The target is GTPase activating protein homolog 4 (mgp4) from Dictyostelium discoideum. Its site, addressed here by a 122-residue nanobody, consists of a loop and the helical surfaces around it.

Target sequence: IPIEEIMFKQKSKFPNLDIPYILVLLVNLIKKLDNGMGMKTEGIFRIPGHTSEVNALKKLINEQGEYQFPPDLYSIHPIASLLKLWLREMPQPLIPNYVYDKSLECQSIEEFIVFFKFLPASNQKIITYLAGFLNELVQPDNVVTSKMNLDNVAMVFAPSFLRCDSQDMILANVDREKTLVKLIIEGYLKLS

Starting nanobody: EVQLVESGGGLVQPGGSLRLSCAASGFRFSDYAMGWFRQAPGQEREFVAFITWDSGETDYSDSAKGRFTISRDNAKNTVYLQMNSLKPEDTGVYFCAASMDYYTEGDFYDYWGQGTQVTVSS

A model of the two together, with the target as the first chain:
Amino acid sequence: IPIEEIMFKQKSKFPNLDIPYILVLLVNLIKKLDNGMGMKTEGIFRIPGHTSEVNALKKLINEQGEYQFPPDLYSIHPIASLLKLWLREMPQPLIPNYVYDKSLECQSIEEFIVFFKFLPASNQKIITYLAGFLNELVQPDNVVTSKMNLDNVAMVFAPSFLRCDSQDMILANVDREKTLVKLIIEGYLKLS
Amino acid sequence: EVQLVESGGGLVQPGGSLRLSCAASGFRFSDYAMGWFRQAPGQEREFVAFITWDSGETDYSDSAKGRFTISRDNAKNTVYLQMNSLKPEDTGVYFCAASMDYYTEGDFYDYWGQGTQVTVSS
């Protein structure tokens, strides 16, 4: 369902939260699990969670309405997979298709901000939140163990931020999409 | 131009084995996750297996787990599906697919082959 509908439906339970609760839940689980060492998990966001576990988490979230997971019944990889999947399954990408081509022309975060500020408010807040999380993820303290540097993280998250609507351009735009995501992660402080 | 060409299908008796191959060209193969899907007559296409790009992590549908093995050879730009203990229910057209990330949802894959027929006759 669209971001605006999600924000409308959650307002009664989470009136002060300005991004979808599911994103906060999954990010906090990543940070808390494994005795607080979830962001140091080797291959995080690259190694897939087992499909059965990802589906079970998705079903639990969809059916329960409450996001209370027994901490000993799941690992980091299914949660990381579900975060990427949730973003991919949204009806529209975080960076809307109408700015896709222009966004790929950016050579700096300042150029990105020119149109970013005219995106829907929910998109802006979600992009800023995720960029901050991913910036933390790629800090040297985490990368030494996770082996997931900025390039790796930008590559695996590009489909979560952007969608190419033209079959002919998918290959031509791969490196440009990665570069844009790197700019967003590195420059996230300027987004707020 | 991206091409995915499957081969190795055929007719086999129940309990038999087949090895499918998918030769890829026109893109940097090592940057792509690869998947196998199948479609029986009158049915929707269903997920069989995927393999991640450089590290080769894999997962399988419940029906494939324990019987099928997906693998890739990045030097040959080829992905394989070894199918053992075949059952009549495995009959269908098998497709390979490529995407920048791993998915069980076929609609998220960017490139598809034409498919190869596998028939397990009782």
């Amino acid at each position: 369902i669209p971001i605006e509908e999600i924000m409308f439906k959650q307002k009664s339970k989470f009136p002060n939260l300005d991004i979808p609760y599911i994103l906060v839940l999954l990010v906090n689980l990543i940070k808390k699990l494994d005795n607080g060492m979830g962001m140091k998990t080797e291959g995080i966001f690259r190694i897939p969670g087992h499909t059965s576990e990802v589906n079970a988490l998705k079903k639990l979230i969809n059916e329960q309405g409450e996001y209370q997971f027994p901490p000993d019944l799941y690992s980091i990889h299914p949660i990381a997979s579900l975060l990427k999947l949730w973003l991919r399954e949204m009806p529209q990408p975080l960076i809307p298709n109408y700015v896709y081509d222009k966004s790929l022309e950016c050579q700096s975060i300042e150029e990105f901000i020119v149109f970013f500020k005219f995106l829907p408010a929910s998109n802006q807040k979600i992009i800023t939140y995720l960029a901050g999380f991913l910036n933390e993820l790629v800090q040297p303290d985490n990368v030494v163990t996770s082996k997931m540097n900025l390039d790796n993280v930008a590559m695996v998250f590009a489909p979560s931020f952007l969608r190419c609507d033209s079959q002919d351009m998918i290959l031509a735009n791969v490196d440009r999409e990665k570069t844009l995501v790197k700019l967003i992660i590195e420059g996230y402080l300027k987004l707020s | 131009e991206v091409q995915l060409v499957e081969s190795g299908g055929g007719l086999v008796q129940p309990g038999g084995s087949l090895r499918l191959s998918c030769a890829a060209s026109g893109f940097r193969f090592s940057d792509y996750a690869m998947g196998w899907f199948r479609q029986a007559p009158g049915q929707e296409r269903e997920f069989v297996a995927f393999i991640t790009w450089d590290s080769g992590e894999t997962d399988y549908s419940d029906s494939a787990k324990g019987r099928f093995t997906i693998s890739r050879d990045n030097a040959k730009n080829t992905v394989y599906l070894q199918m053992n203990s075949l059952k009549p229910e495995d009959t269908g057209v098998y497709f390979c697919a490529a995407s920048m990330d791993y998915y069980t949802e076929g609609d998220f894959y960017d490139y598809w082959g034409q498919g190869t027929q596998v028939t397990v006759s009782s």

The nanobody's CDR2 lies against the target loop from F45 to H50, CDR1 sits by target L171, and CDR3 spans the helices carrying target S81 to E89 and Q167 to E177. Target residues are always marked as such, and all others belong to the nanobody.

All structures are predicted, and every binding outcome is computed from them rather than measured. Each design mutates the best one so far, called the working design.

## Design 1: positions 28, 100 and 105

R28T, M100R and E105P together rank far worse than the start, which remains the working design. Beforehand, R28 in CDR1 forms a salt bridge with target D175, while in CDR3 M100 rests on target V174 and E105 has no stable partner. The mutant cannot be placed reliably, so its contacts offer no explanation. Proline restricts the backbone and may distort CDR3, but its effect is not isolated.

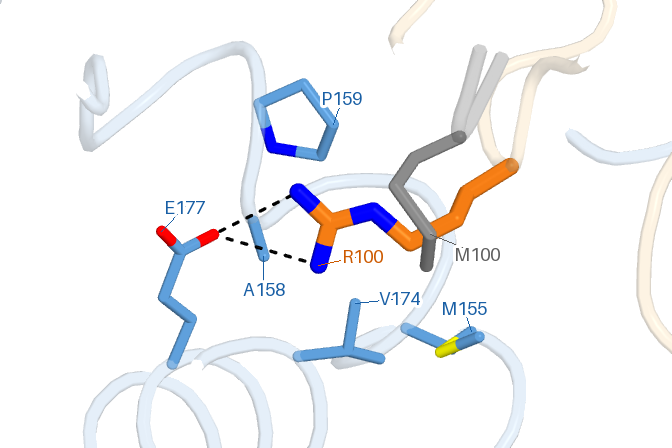
M100R near target M155, P159, V174 and E177, with the old side chain in gray, the new one in orange and target residues in blue. Dashes in these pictures mark polar contacts in a single prediction; only those that persist from model to model count as bonds in the text.

## Design 2: positions 28 and 100

With R28I and M100R, the nanobody is predicted to bind far more tightly, and this becomes the working design. I28 gives up the salt bridge to target D175, while R100 lies against target V174 as methionine did. Elsewhere, D59 gains packing on target T51, E57 loses its salt bridge to target R46, and Y103 loses its hydrogen bond to target R88. These contacts do not readily explain the gain, although arginine may suit the nearby negative charge of target E177.

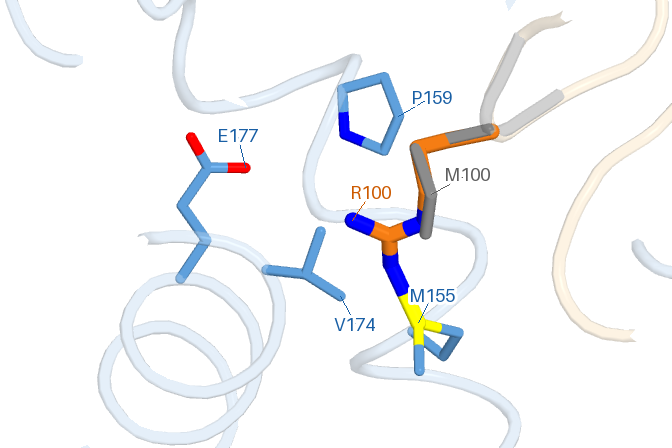
M100R with target M155, P159, V174 and E177.

## Design 3: positions 28 and 50

I28T and F50W make the modelled interface deteriorate sharply, and the pair is dropped. Position 28 has no lasting contact either way. In CDR2, W50 keeps phenylalanine's contact with target P48 and adds a hydrogen bond to target T51. CDR3 gains some contacts, but W53, E57 and D59 lose packing on target V156, I47 and T51, respectively. The larger ring may push the rest of CDR2 out of place.

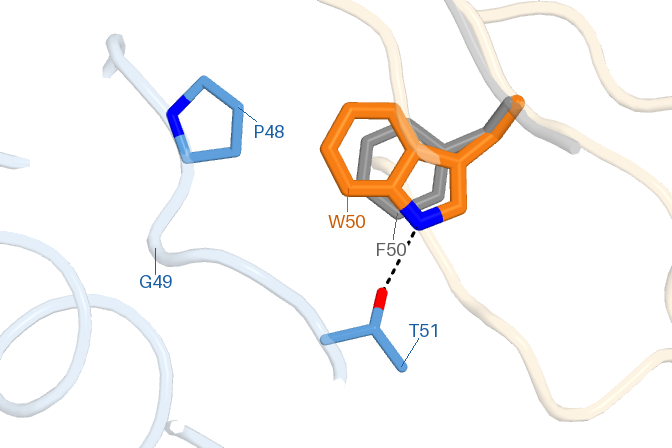
F50W beside target P48, G49 and T51.

## Design 4: positions 50, 59 and 102

Combining F50L, D59N and Y102W is predicted to destabilize the complex severely, so the working design stands. All three original residues engage the target: F50 covers target P48, D59 hydrogen-bonds to the backbone and side chain of target T51, and Y102 in CDR3 touches target P48 and hydrogen-bonds to target S81. No reliable binding mode emerges for the mutant, and the loss cannot be assigned to one mutation.

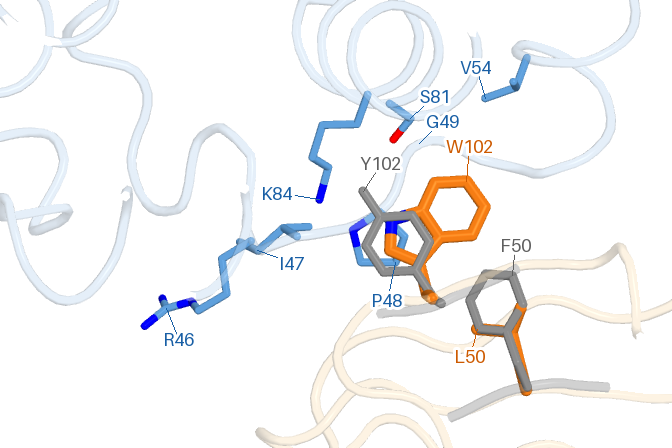
Y102W and F50L among target R46, I47, P48, S81 and K84.

## Design 5: positions 28, 30, 32, 50 and 110

I28T, S30D, Y32W, F50Y and D110E improve the modelled interface, and all enter the working design. Positions 28 and 30 still make no consistent contact. W32 in CDR1 inherits the contact with target L171, and Y50 that with target P48. In CDR3, E110 keeps a backbone hydrogen bond to target Q167 and packing against target I170.

With partners unchanged, the source of the gain is unclear, though tryptophan may cover the leucine better. T28 is tolerated here, which points toward E105P and F50W as the liabilities in designs 1 and 3.

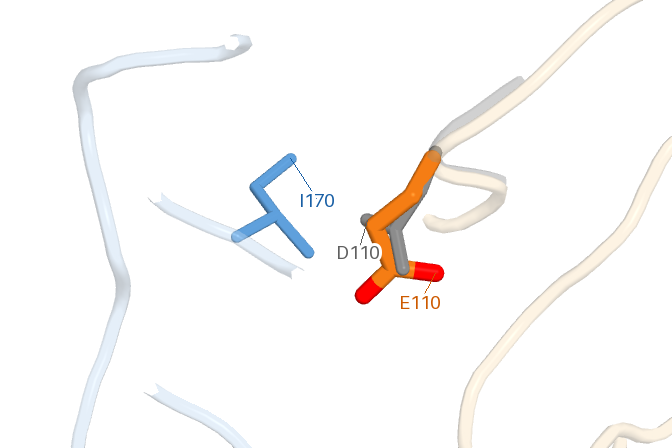
D110E next to target I170.

## Design 6: positions 102 and 104

The CDR3 pair Y102W and T104Q is predicted to bind far more weakly and is not kept. In the working design, Y102 fits against target P48, S81 and K84, hydrogen-bonding to the serine, and T104 leans on target T51. The mutant has no dependable placement. Both designs containing Y102W fare badly, suggesting that tryptophan is too bulky here, although neither tests it alone.

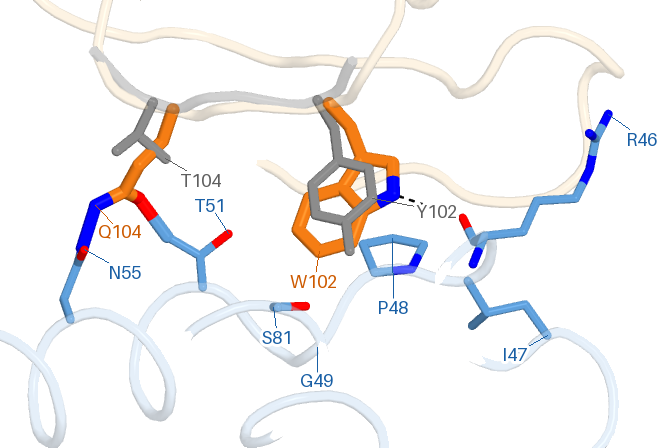
Y102W and T104Q with target P48, T51, N55 and S81.

## Design 7: positions 55 and 110

S55R with the reversion E110D ranks slightly better and becomes the working design. Whereas S55 in CDR2 has no regular partner, R55 forms a salt bridge with target E42 and lies along target R46. This also brings two positive charges close, which may offset part of the attraction. D110 retains the contacts with target Q167 and I170, as is reasonable when the hydrogen bond comes from its backbone.

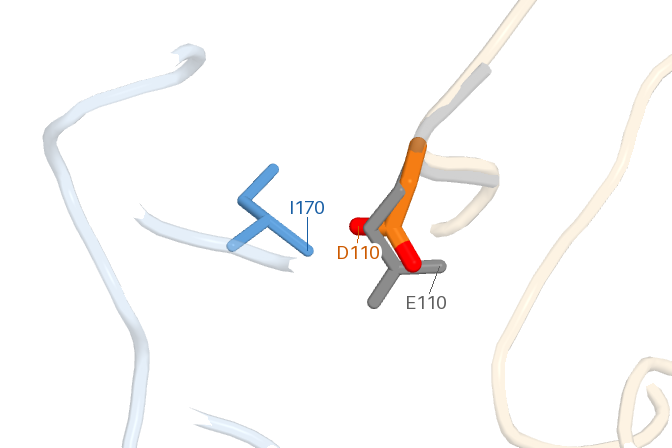
E110D next to target I170.

## Design 8: positions 55, 99 and 106

R55S, S99A and G106D leave the ranking about the same, and the working design is retained. Serine removes the contacts of R55 with target E42 and R46, attractive and repulsive alike. CDR3 positions 99 and 106 make no persistent contact before or after. Shifts elsewhere may cancel out: R100 gains contact with target P159, for example, while W32 loses target L171 and E105 approaches the like charge of target E89.

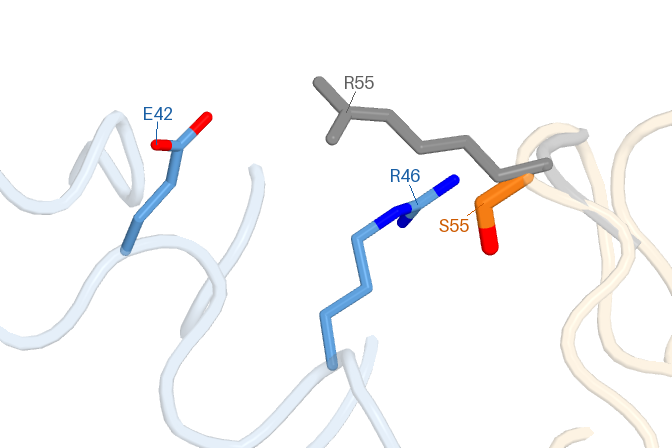
R55S near target E42 and R46.

## Design 9: positions 32 and 102

After W32M and Y102Q, the modelled interface deteriorates greatly, and both are discarded. They remove the ring of W32 from target L171 and that of Y102 from target I47, P48 and S81. The tyrosine's hydrogen bonds to target S81 and K84 go with it. The new complex is too uncertain to interpret, but flexible side chains plausibly cannot replace one or both aromatic surfaces.

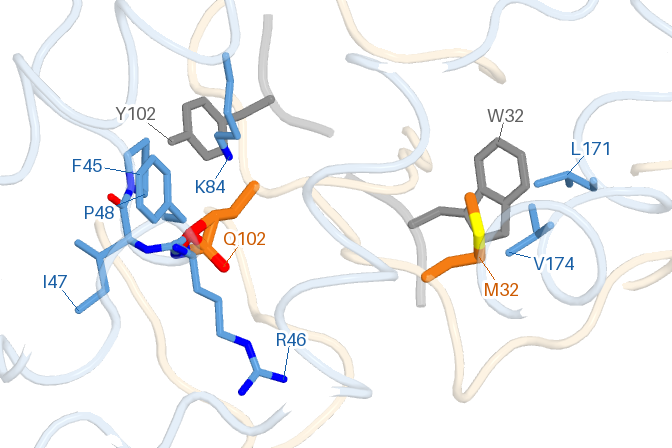
Y102Q and W32M with target I47, P48, K84, L171 and V174.

## Design 10: positions 57 and 103

E57I plus Y103E ranks far worse, leaving the working design in place. In CDR2, I57 touches target I47 and P48 just as glutamate does. In CDR3, E103 replaces tyrosine's packing on target R88 with a salt bridge, and D101 also pairs with that arginine. Meanwhile W53 loses contact with target R46, and D59 stops packing on target T51. The new charge pairs may not repay the lost packing and the cost of shedding water, though either mutation could be responsible.

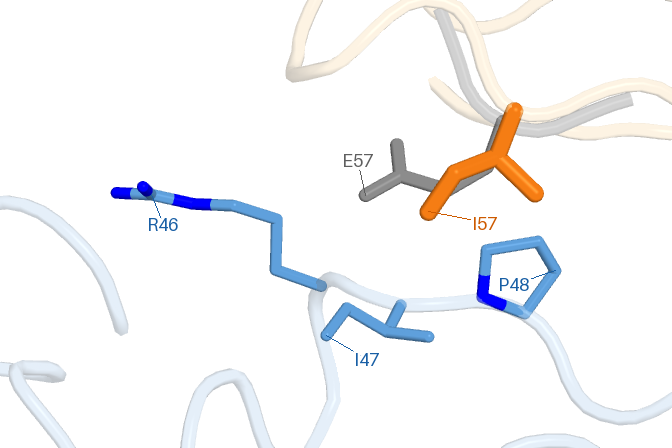
E57I against target R46, I47 and P48.

## Design 11: positions 55 and 105

R55S and E105Q are predicted to stabilize the complex slightly, and both are carried forward. S55 loses the salt bridge to target E42 and only grazes target R46, ending the close approach of positive charges. Q105 hydrogen-bonds to target E89, whereas E105 has no stable contact. Since R55S also appears in the neutral design 8, the likelier benefit is an uncharged amide facing the target's acid.

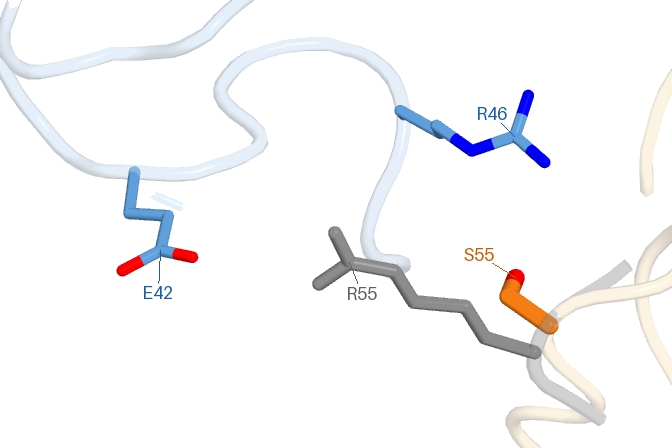
R55S alongside target E42 and R46.

## Design 12: position 59

D59E alone leaves predicted binding essentially unchanged and is not adopted. The longer CDR2 side chain keeps the hydrogen bond to the backbone of target T51, trades the one to its side chain for one to target H50, and rests against both residues. V2 and W32 lose touch with target L171. The contacts seem to be rearranged without net benefit.

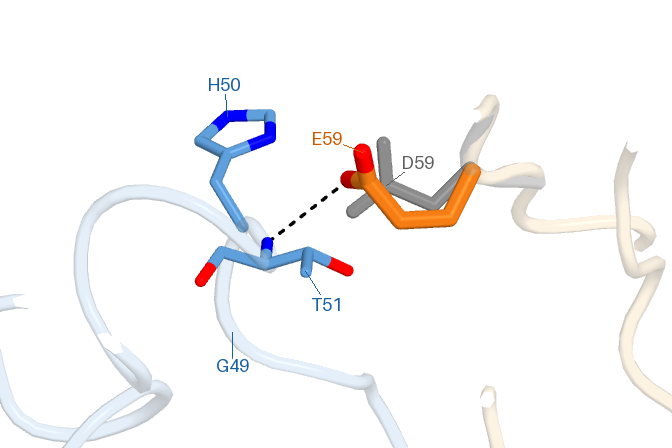
D59E beside target G49, H50 and T51.

## Design 13: position 100

With R100W as its only mutation, the nanobody is predicted to bind far more weakly, so arginine stays. R100 lies on target V174 and forms a salt bridge with target E177. Tryptophan spreads over target M155, P159 and V174 and hydrogen-bonds to the methionine's backbone, but forfeits the charge pair. Q105 also loses its bond to target E89. Together with design 2, this suggests that positive charge matters more here than added hydrophobic surface.

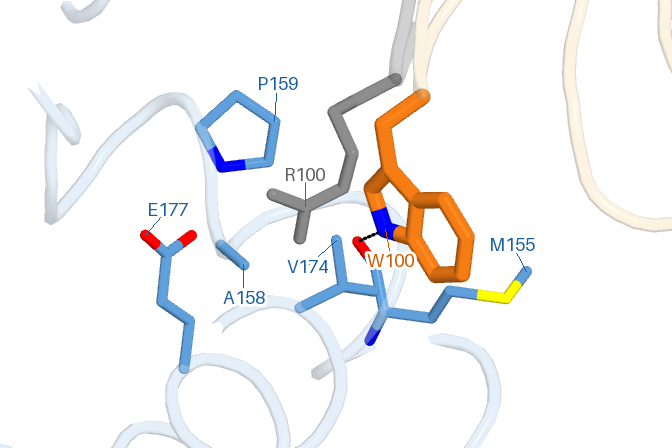
R100W among target M155, A158, P159, V174 and E177.

## Design 14: positions 57 and 99

E57D and S99A rank about level with the working design, which is kept. The shorter D57 still reaches target P48 but no longer target I47, so that contact appears dispensable. Neither serine nor alanine at 99 engages the target steadily.

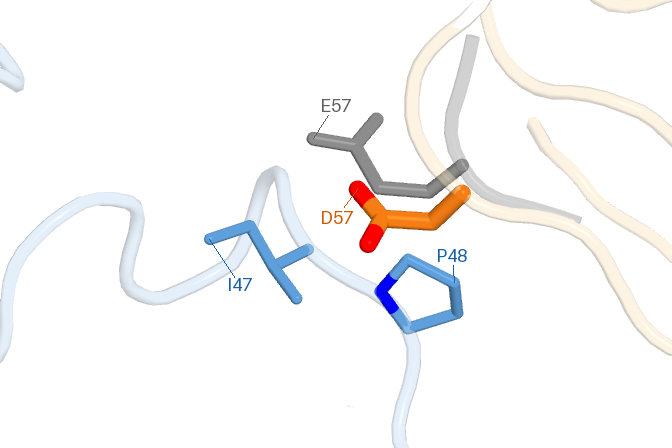
E57D near target I47 and P48.

## The final design

The overall best is design 11, which ranks far better than the start and has a confidently predicted interface. Its net mutations are R28T, S30D, Y32W, F50Y, M100R and E105Q.

Final nanobody: EVQLVESGGGLVQPGGSLRLSCAASGFTFDDWAMGWFRQAPGQEREFVAYITWDSGETDYSDSAKGRFTISRDNAKNTVYLQMNSLKPEDTGVYFCAASRDYYTQGDFYDYWGQGTQVTVSS

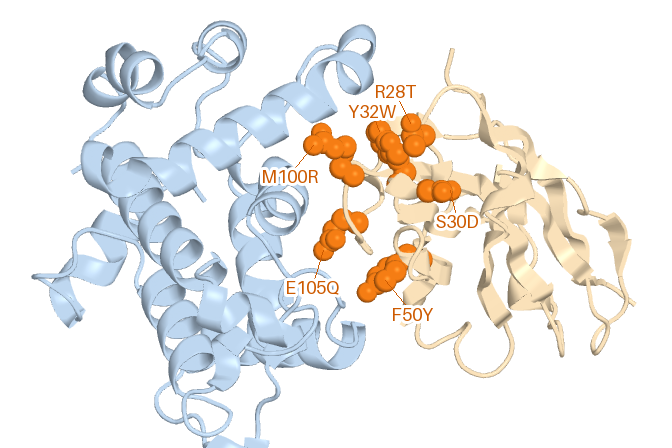
The final complex, with the target in pale blue, the nanobody in pale orange and side chains that differ from the start as orange spheres.

## What this target wants

The predictions favor aromatic packing across the site: Y50 and Y102 on target P48, W53 on target R46 and V156, Y103 and F108 on target R88, and F27, W32 and Y111 around target L171. Tyrosine seems especially suited to 102, where it also hydrogen-bonds to target S81.

Among polar contacts, arginine at 100 facing target E177 has the clearest support. The final model also pairs D54 and D101 with target R46 and K84, and places a neutral amide at 105 by target E89. Either acid serves at 59 for bonding to target T51, and both appear acceptable at 57 and 110.

The predictions argue against tryptophan at 100. Less certainly, because these mutations come in groups, they disfavor tryptophan at 50, proline at 105 and replacement of Y102 or Y103. An added hydrogen bond or salt bridge does not ensure a better modelled interface when existing contacts are lost along the way.